The target is a secreted protein from bacteria of the family Paracoccaceae. The site in question is made mostly of loops, with a few residues contributed by strands and helix. The binder is a nanobody of 118 residues, numbered sequentially along the chain rather than by an antibody scheme.

Target sequence: MWKAPIAAALAALLFSPAHAADWISEDGFVVHQTGPASFEVPWRGRSAVRDFWCAAGSYVRYELNLPGTTRVYRTSAVPRRSGQAMRFSLSPANAQPTGLAVIGSPKGLRAAHAVTFCDR

Starting nanobody: EVQLVESGGGLVQPGGSLRLSCTASGMGAGLGIRGWYRQAPGNQRELAATIAVGEPIKYADSVKGRFTISRDKNTVYLQMNSLKPEDTAVYYCHLRVVGGDSGWVDYWGQGTQVTVSS

The predicted pose of the binder on its target:
């Protein structure tokens, strides 16, 4: 009598939401939901910290239809290493510094403020 | 403002099946904790099932194996099989989401009656 193999783990990978992007911004950023109040922006090459905030703000404003006053918090560590996604939450729990030049600002950015990083 | 629109309730014989659906409109598309609660006459509202990205699906012990919760974008479903008279209740769609003030906000549907009688 032999124990059943781990076929369930492979099936989970085949049915994972990770194979479908939750949202793609006008500028081509992917935003991927990771929890009930959390999401992440994958690295796409040539991405500065401000570009991740642009994507996060745009997601909150235009896909989620939340007011521009909604605070968006970074939850991934500073500094971001090359190739790493930036993670965000609408909850202030585990908030990290924004990684932007303005250090010591209030926790998170208002979504309207984050969207201003989309302007070059 | 979020609005929850439920459908799929009705009268069914024991052993029958029903499929409830709930579509959320407004803010919070895709985020939040979605679920179904039920309330029989004279009882308190109780959880039947919850679903959220990144968290295990939860079922009340009384429905486990018979009910299946699933989600497609802003619509959540409850497939109810092998229905029993004890499942007779008003079923409420529930959404718990972070609102614009960073606090958690609960939204409830108006409820849909499920009646299981012989």
């Amino acid at each position: 009598m032999w124990k059943a193999p781990i076929a369930a783990a492979l099936a989970a990978l085949l049915f994972s939401p990770a194979h479908a992007a939750d949202w793609i911004s006008e500028d081509g950023f992917v935003v991927h939901q990771t929890g009930p109040a959390s999401f992440e922006v994958p690295w796409r090459g040539r991405s500065a910290v401000r570009d991740f905030w642009c994507a996060a703000g745009s997601y909150v404003r235009y896909e989620l239809n939340l007011p521009g006053t909604t605070r968006v918090y970074r939850t991934s560590a500073v500094p971001r290493r090359s190739g790493q996604a930036m993670r965000f939450s609408l909850s202030p729990a585990n908030a990290q510094p924004t990684g932007l030049a303005v250090i010591g600002s209030p926790k998170g950015l208002r979504a309207a403020h984050a969207v201003t990083f989309c302007d070059r | 403002e979020v609005q929850l629109v439920e459908s799929g309730g009705g009268l069914v014989q024991p052993g029958g099946s029903l499929r409830l659906s709930c579509t959320a409109s407004g803010m919070g598309a895709g985020l939040g904790i979605r679920g179904w609660y039920r309330q029989a006459p004279g009882n308190q509202r109780e959880l039947a099932a919850t679903i959220a990205v990144g968290e295990p699906i939860k079922y009340a012990d009384s429905v486990k194996g018979r009910f299946t919760i699933s989600r497609d974008k802003n619509t959540v479903y409850l497939q109810m099989n092998s229905l029993k008279p004890e499942d007779t209740a008003v079923y409420y769609c529930h959404l718990r989401v972070v609102g614009g003030d960073s606090g958690w906000v609960d939204y409830w549907g108006q409820g849909t009656q499920v009646t299981v009688s012989s």

Every structure and binding change described here was predicted by computer, and none was measured.

In the starting model, CDR1 made main-chain hydrogen bonds from Gly28 to target Leu64 and from Gly32 to target Pro36. The binder's Ile33, Glu55 and Trp104 gathered around that same proline. CDR2 lay against target Gln33 and Thr34, while CDR3 reached target Tyr73 and Leu90. Each mutant was built from, and compared with, the best design so far, called the reference.

## Mutant 1: Trp104

The first change put histidine in place of Trp104, a CDR3 residue that rested on target Pro36 and Ala37. Predicted affinity was lower, and the mutant could not be placed on the target with confidence. The smaller, more polar imidazole probably could not cover this nonpolar patch as the indole had.

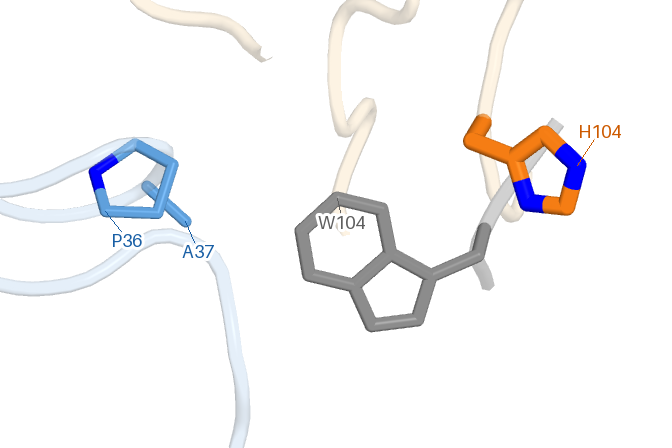
Histidine (orange) in place of the binder's Trp104 (gray), with target Pro36 and Ala37 in blue. The close-ups each come from a single predicted structure, whose polar contacts are dashed; the description keeps to bonds found in a majority of the models.

## Mutant 2: Val53

Leucine was tried in place of Val53, which lay in CDR2 against target Gln33 and Thr34. This mutant was predicted to bind more weakly, and its docking was uncertain. Leucine branches farther from the backbone than valine does, a shape that may fit poorly here.

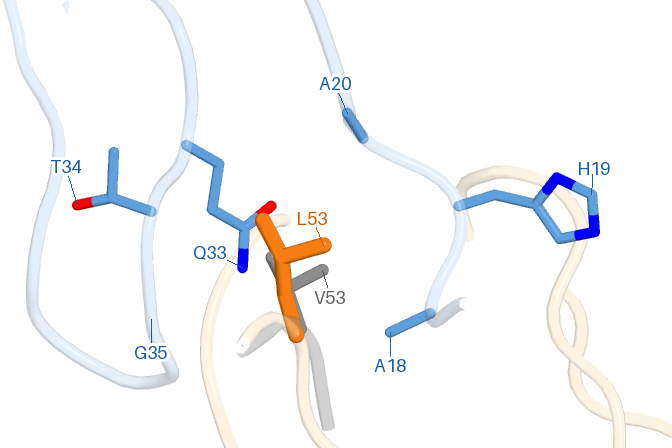
Leucine in place of Val53, near target Ala18 to Ala20 and Gln33 to Gly35.

## Mutant 3: Ala29 and Arg96

This mutant had valine in place of Ala29 in CDR1 and lysine in place of Arg96 in CDR3. Neither original residue had a consistent contact with the target. The modelled interface improved, and both changes entered the reference. The new side chains made no steady contacts either, so contacts do not explain the gain. An effect on loop shape is possible, from either change or both.

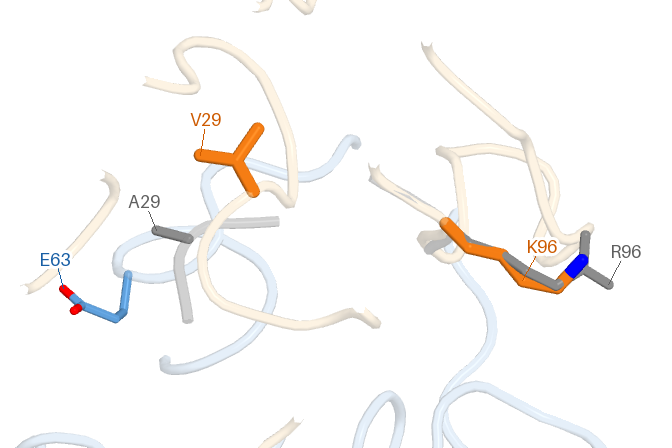
Valine in place of Ala29 and lysine in place of Arg96, with target Glu63.

## Mutant 4: Met27 and Val53

Histidine went in place of both Met27, which touched target Pro67, and Val53, which touched target Gln33 and Thr34. The pair was expected to reduce affinity. His27 nevertheless formed hydrogen bonds with target Asn65, and His53 kept the valine's neighbours while bonding to the backbone of target Gln33. Polar groups must shed water to make such bonds, and the exchange may have been unfavorable at one or both positions.

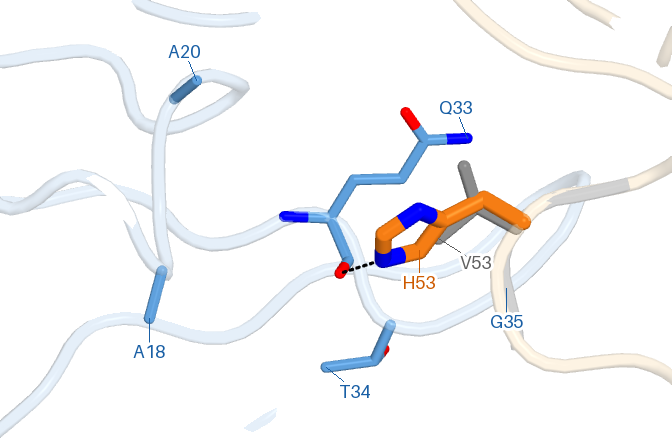
Histidine in place of Val53, with target Ala18, Ala20 and Gln33 to Gly35.

## Mutant 5: Gly30 and Leu31

Next came valine in place of Gly30 and asparagine in place of Leu31, both in CDR1. The glycine only grazed target Gln33 and Leu64, whereas the leucine nestled among target Gln33, Ala37, Leu64 and Leu90. The modelled interface deteriorated sharply.

Val30 made only slight contact with target Gln33. Asn31 hydrogen-bonded to that glutamine and touched target Pro36 and Leu64, but did not reach Ala37 or Leu90. The binder's Trp104 also came away from target Pro36. A polar amide in a largely hydrophobic spot is a plausible cause, though the valine may share the blame.

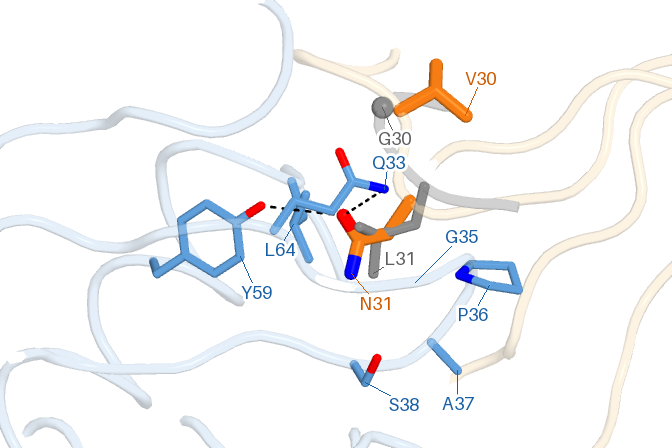
Asparagine in place of Leu31 and valine in place of Gly30, with target residues including Gln33, Pro36, Ala37 and Leu64.

## Mutant 6: Gly32

Valine was put in place of Gly32, whose main chain bonded to that of target Pro36. Predicted affinity was much lower, and no reliable binding orientation emerged. With the two backbones so close, there was probably no room for a branched side chain. The loop may also need a conformation that glycine adopts most easily.

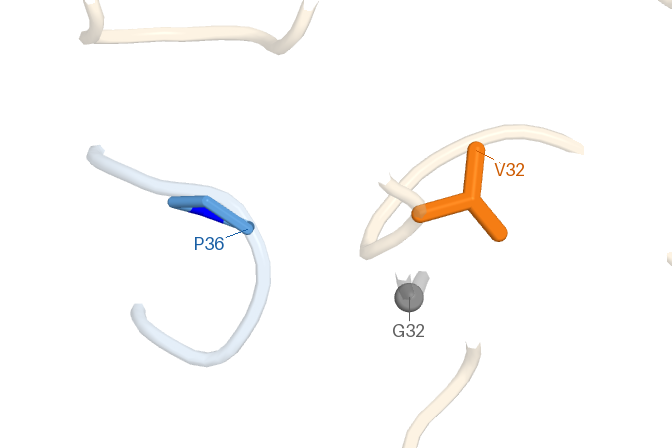
Valine in place of Gly32, beside target Pro36.

## Mutant 7: Leu31 and Val53

Serine in place of Leu31 was combined with glutamine in place of Val53. The leucine had contacted target Gln33, Ala37, Leu64 and Leu90, and the valine target Gln33 and Thr34. The mutant was predicted to bind far more weakly, with a complex too uncertain for its contacts to be read. Both changes traded hydrophobic side chains for polar ones, so lost packing is a likely reason.

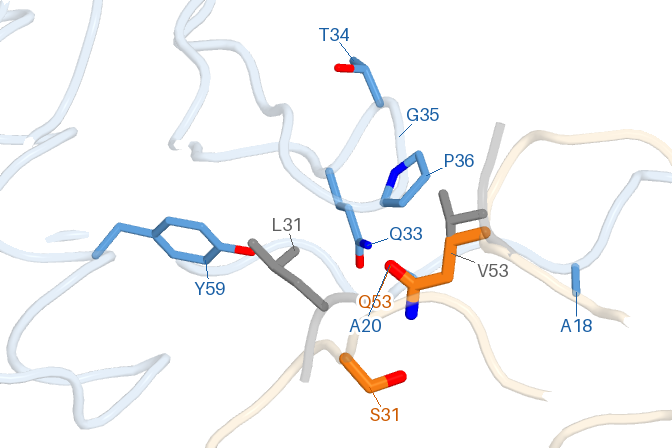
Serine in place of Leu31 and glutamine in place of Val53, laid onto the earlier design's pose near target Gln33 to Pro36 and Tyr59.

## Mutant 8: Leu31

Methionine went in place of Leu31, amid target Gln33, Ala37, Leu64 and Leu90. This mutant was predicted to bind more tightly and became the reference. Met31 kept all of those partners and added target Pro36, Phe39 and Tyr59. Its longer, unbranched side chain seems able to thread toward the aromatic rings while keeping the position hydrophobic.

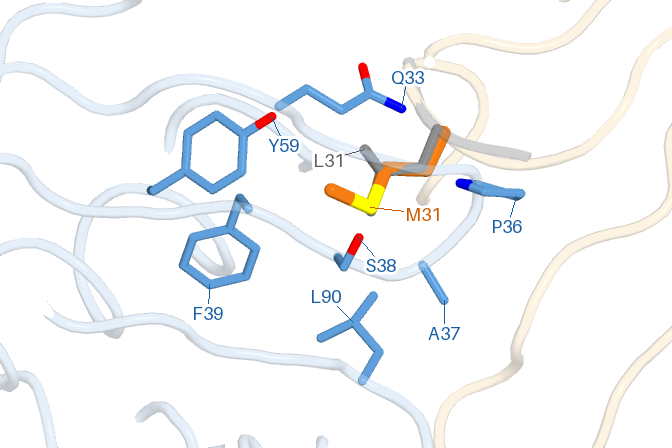
Methionine in place of Leu31, among target Gln33, Pro36 to Phe39, Tyr59 and Leu90.

## Mutant 9: Gly32 and Val98

Here histidine stood in place of Gly32, the backbone partner of target Pro36, and threonine in place of Val98, which leaned on target Leu90. The changes were expected to reduce affinity greatly, and the nanobody found no convincing position. Crowding at binder position 32 would agree with mutant 6, although a hydroxyl beside the target's leucine may also have been costly.

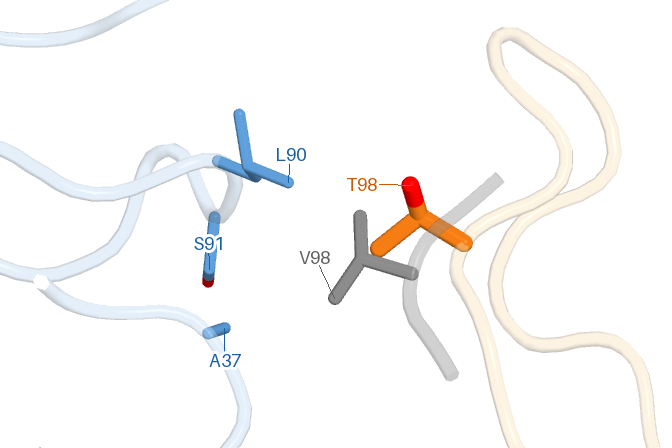
Threonine in place of Val98, laid onto the earlier design's pose beside target Ala37, Leu90 and Ser91.

## Mutant 10: Gly30

Proline was tried in place of Gly30, which at this stage just brushed target Gln33. The modelled interface deteriorated. Pro30 had no steady partner, the binder's Val29 gained a main-chain hydrogen bond with target Glu63, and its Met27 left target Pro67. These shifts suggest that the rigid ring pushed CDR1 into a less suitable shape.

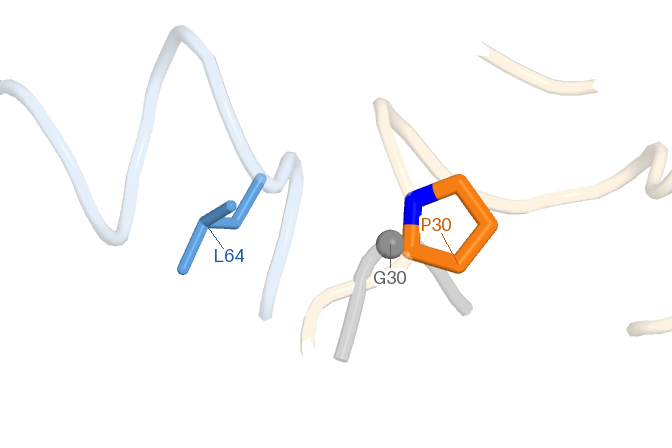
Proline in place of Gly30, with target Leu64.

## Mutant 11: Val53

This mutant carried isoleucine in place of Val53, next to target Gln33 and Thr34. Predicted affinity was essentially unchanged, so valine stayed. Ile53 kept the contact with target Gln33 and exchanged Thr34 for Ala20. Isoleucine shares valine's branching at the beta carbon, which may be why it was tolerated where leucine was not.

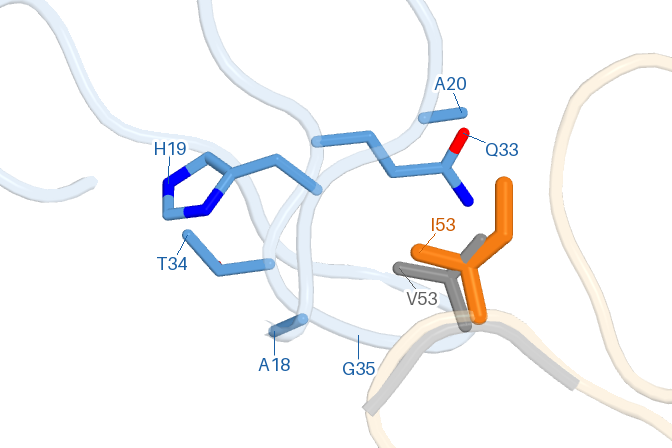
Isoleucine in place of Val53, near target Ala18 to Ala20 and Gln33 to Gly35.

## Mutant 12: Met31 and Val53

Tyrosine in place of Met31 was paired with tryptophan in place of Val53. The methionine sat among target Gln33, Pro36, Ala37, Phe39, Tyr59, Leu64 and Leu90, and the valine against target Gln33 and Thr34. Much weaker binding was predicted, and the model gave no trustworthy arrangement of the two proteins. One or both aromatic side chains were probably too bulky for the space.

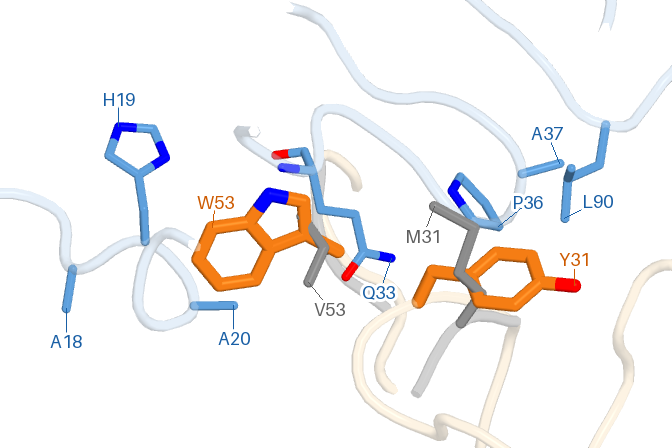
Tyrosine in place of Met31 and tryptophan in place of Val53, laid onto the earlier design's pose near target Ala20, Gln33, Pro36, Ala37 and Leu90.

## Mutant 13: Met27 and Gly32

Leucine went in place of Met27, then touching target Asn65 and Pro67, and tryptophan in place of Gly32, which bonded to target Pro36. The modelled interface deteriorated severely, leaving no dependable contacts to inspect. The leucine's share cannot be separated out, but the tryptophan is the likelier cause, since the other mutants lacking Gly32 had fared similarly.

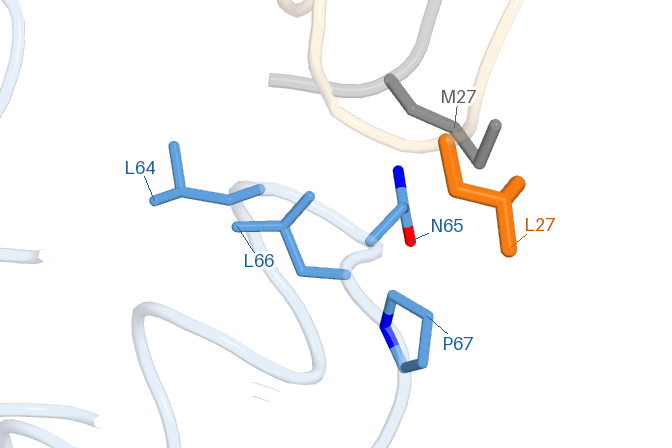
Leucine in place of Met27, alongside target Leu64 to Pro67.

## Mutant 14: Ser102

In CDR3, asparagine was put in place of Ser102, which hydrogen-bonded to target Tyr73 and touched target Pro92. Predicted affinity was higher, and the change was carried forward.

Asn102 formed hydrogen bonds to the backbone of target Arg71 and Leu90 and lay against Arg71. Elsewhere, the main chain of the binder's Gly100 gained a bond to target Thr70, and its Val53 reached target Ala20, while its Met31 lost contact with target Tyr59 and Leu90. The amide reaches farther than a serine hydroxyl and may have anchored CDR3 by bridging two stretches of target backbone.

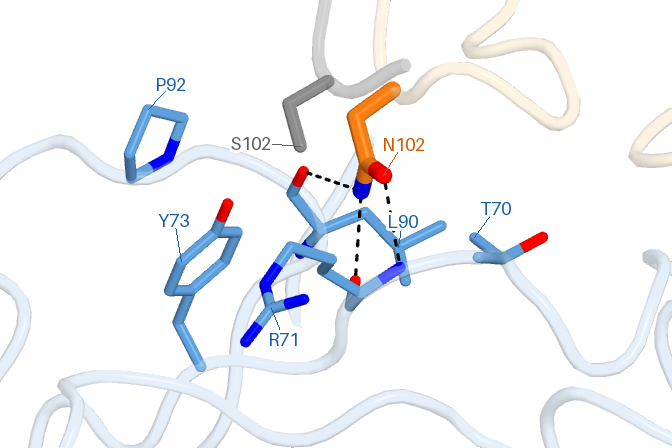
Asparagine in place of Ser102, with target Thr70, Arg71, Tyr73, Leu90 and Pro92.

## Mutant 15: Val53

Isoleucine was tried again in place of Val53, which now touched target Ala20 as well as Gln33 and Thr34. The mutant was predicted to bind about as tightly as the reference and was not kept. Ile53 retained only the contact with target Gln33, which suggests that the other two were not critical.

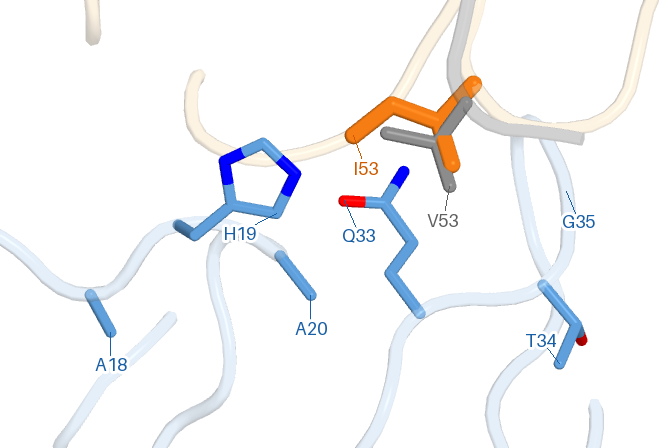
Isoleucine in place of Val53, with target Ala18 to Ala20 and Gln33 to Gly35.

## Mutant 16: Met27

Glycine went in place of Met27, whose side chain rested on target Pro67. Predicted affinity hardly moved, and the reference stood. Gly27 merely skimmed target Leu64, Asn65 and Leu66. The methionine's contact was apparently worth little, or else added loop flexibility made up for its loss.

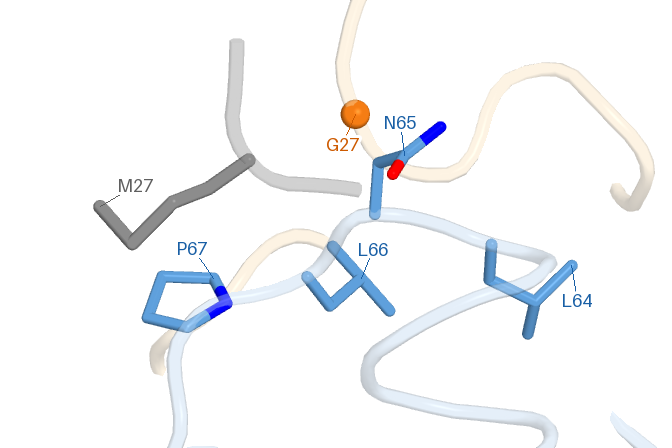
Glycine in place of Met27, alongside target Leu64 to Pro67.

## Mutant 17: Gly54

This change put tyrosine in place of Gly54, a CDR2 residue in light contact with target Ala18 and Thr34. It was expected to reduce affinity. Tyr54 settled against target Ala20, Gln33 and Thr34, but the binder's Val53 lost its contact with Thr34. The ring may have competed for a surface that its neighbour already covered.

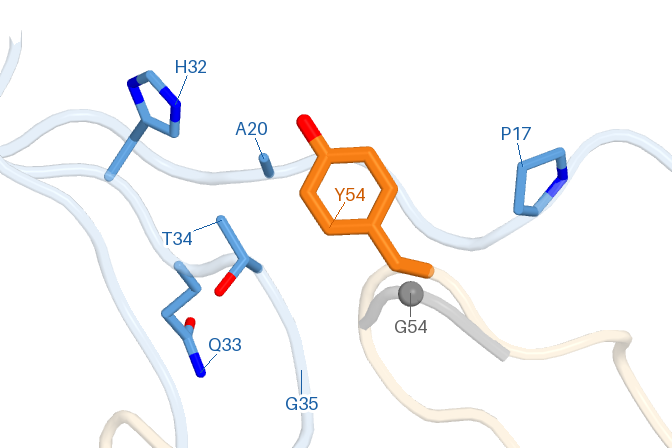
Tyrosine in place of Gly54, with target Pro17, Ala20 and His32 to Gly35.

## Mutant 18: Gly30

Alanine was tried in place of Gly30, which lay at the fringe of target Gln33 and Leu64. The modelled interface was about as good as before, so glycine remained. Ala30 made only glancing contacts with target Gln33, Glu63 and Leu64, and the binder's Met27 picked up target Leu66. There appears to be room here for a methyl group, but little for it to grip.

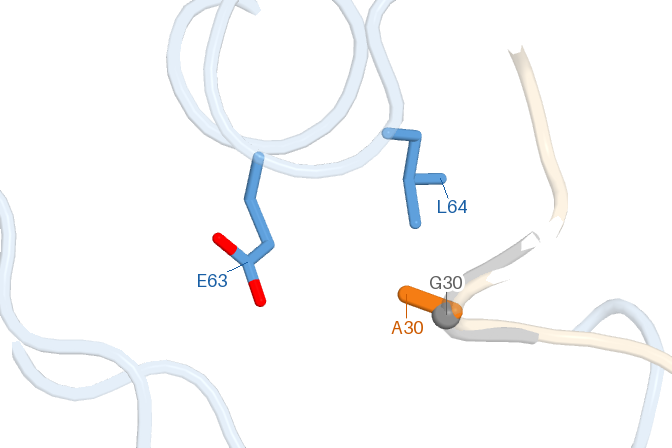
Alanine in place of Gly30, with the old binder laid onto the new pose beside target Glu63 and Leu64.

## The best design and what the target favors

The best design was mutant 14, which was predicted to bind far more tightly than the starting nanobody and had a confidently modelled interface. It carried valine in place of Ala29, methionine in place of Leu31, lysine in place of Arg96 and asparagine in place of Ser102.

Final nanobody: EVQLVESGGGLVQPGGSLRLSCTASGMGVGMGIRGWYRQAPGNQRELAATIAVGEPIKYADSVKGRFTISRDKNTVYLQMNSLKPEDTAVYYCHLKVVGGDNGWVDYWGQGTQVTVSS

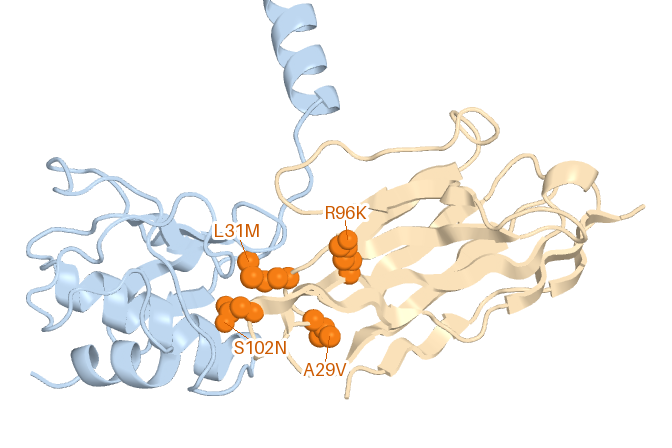
The whole final complex, with the target pale blue, the binder pale orange and the side chains that differ from the start as orange spheres.

The predictions favor a binder that wraps closely around target Pro36. On the nanobody, that means glycine at 32 for the backbone hydrogen bond, a flexible hydrophobic methionine at 31 reaching toward target Phe39 and Leu64, and the broad ring of tryptophan at 104. To either side, they favor a beta-branched valine or isoleucine at 53 against target Gln33, and asparagine at 102 to bond with the backbone of target Arg71 and Leu90. The binder's Val29 and Lys96 were favored as a pair, for no evident reason. Its Gly28, Ile33, Glu55, Val98 and Gly100 also made contacts but were never changed alone, while position 27 tolerated glycine and position 30 alanine.

The predictions argue against bulk at binder position 32, proline at 30, leucine at 53, tyrosine at 54 and histidine at 104. Polar or aromatic side chains at 31 and 53 also look unfavorable, though that evidence comes only from double mutants. Extra contacts alone did not ensure higher predicted affinity, and the single changes that raised it were modest ones that lengthened the reach of a side chain already facing the target.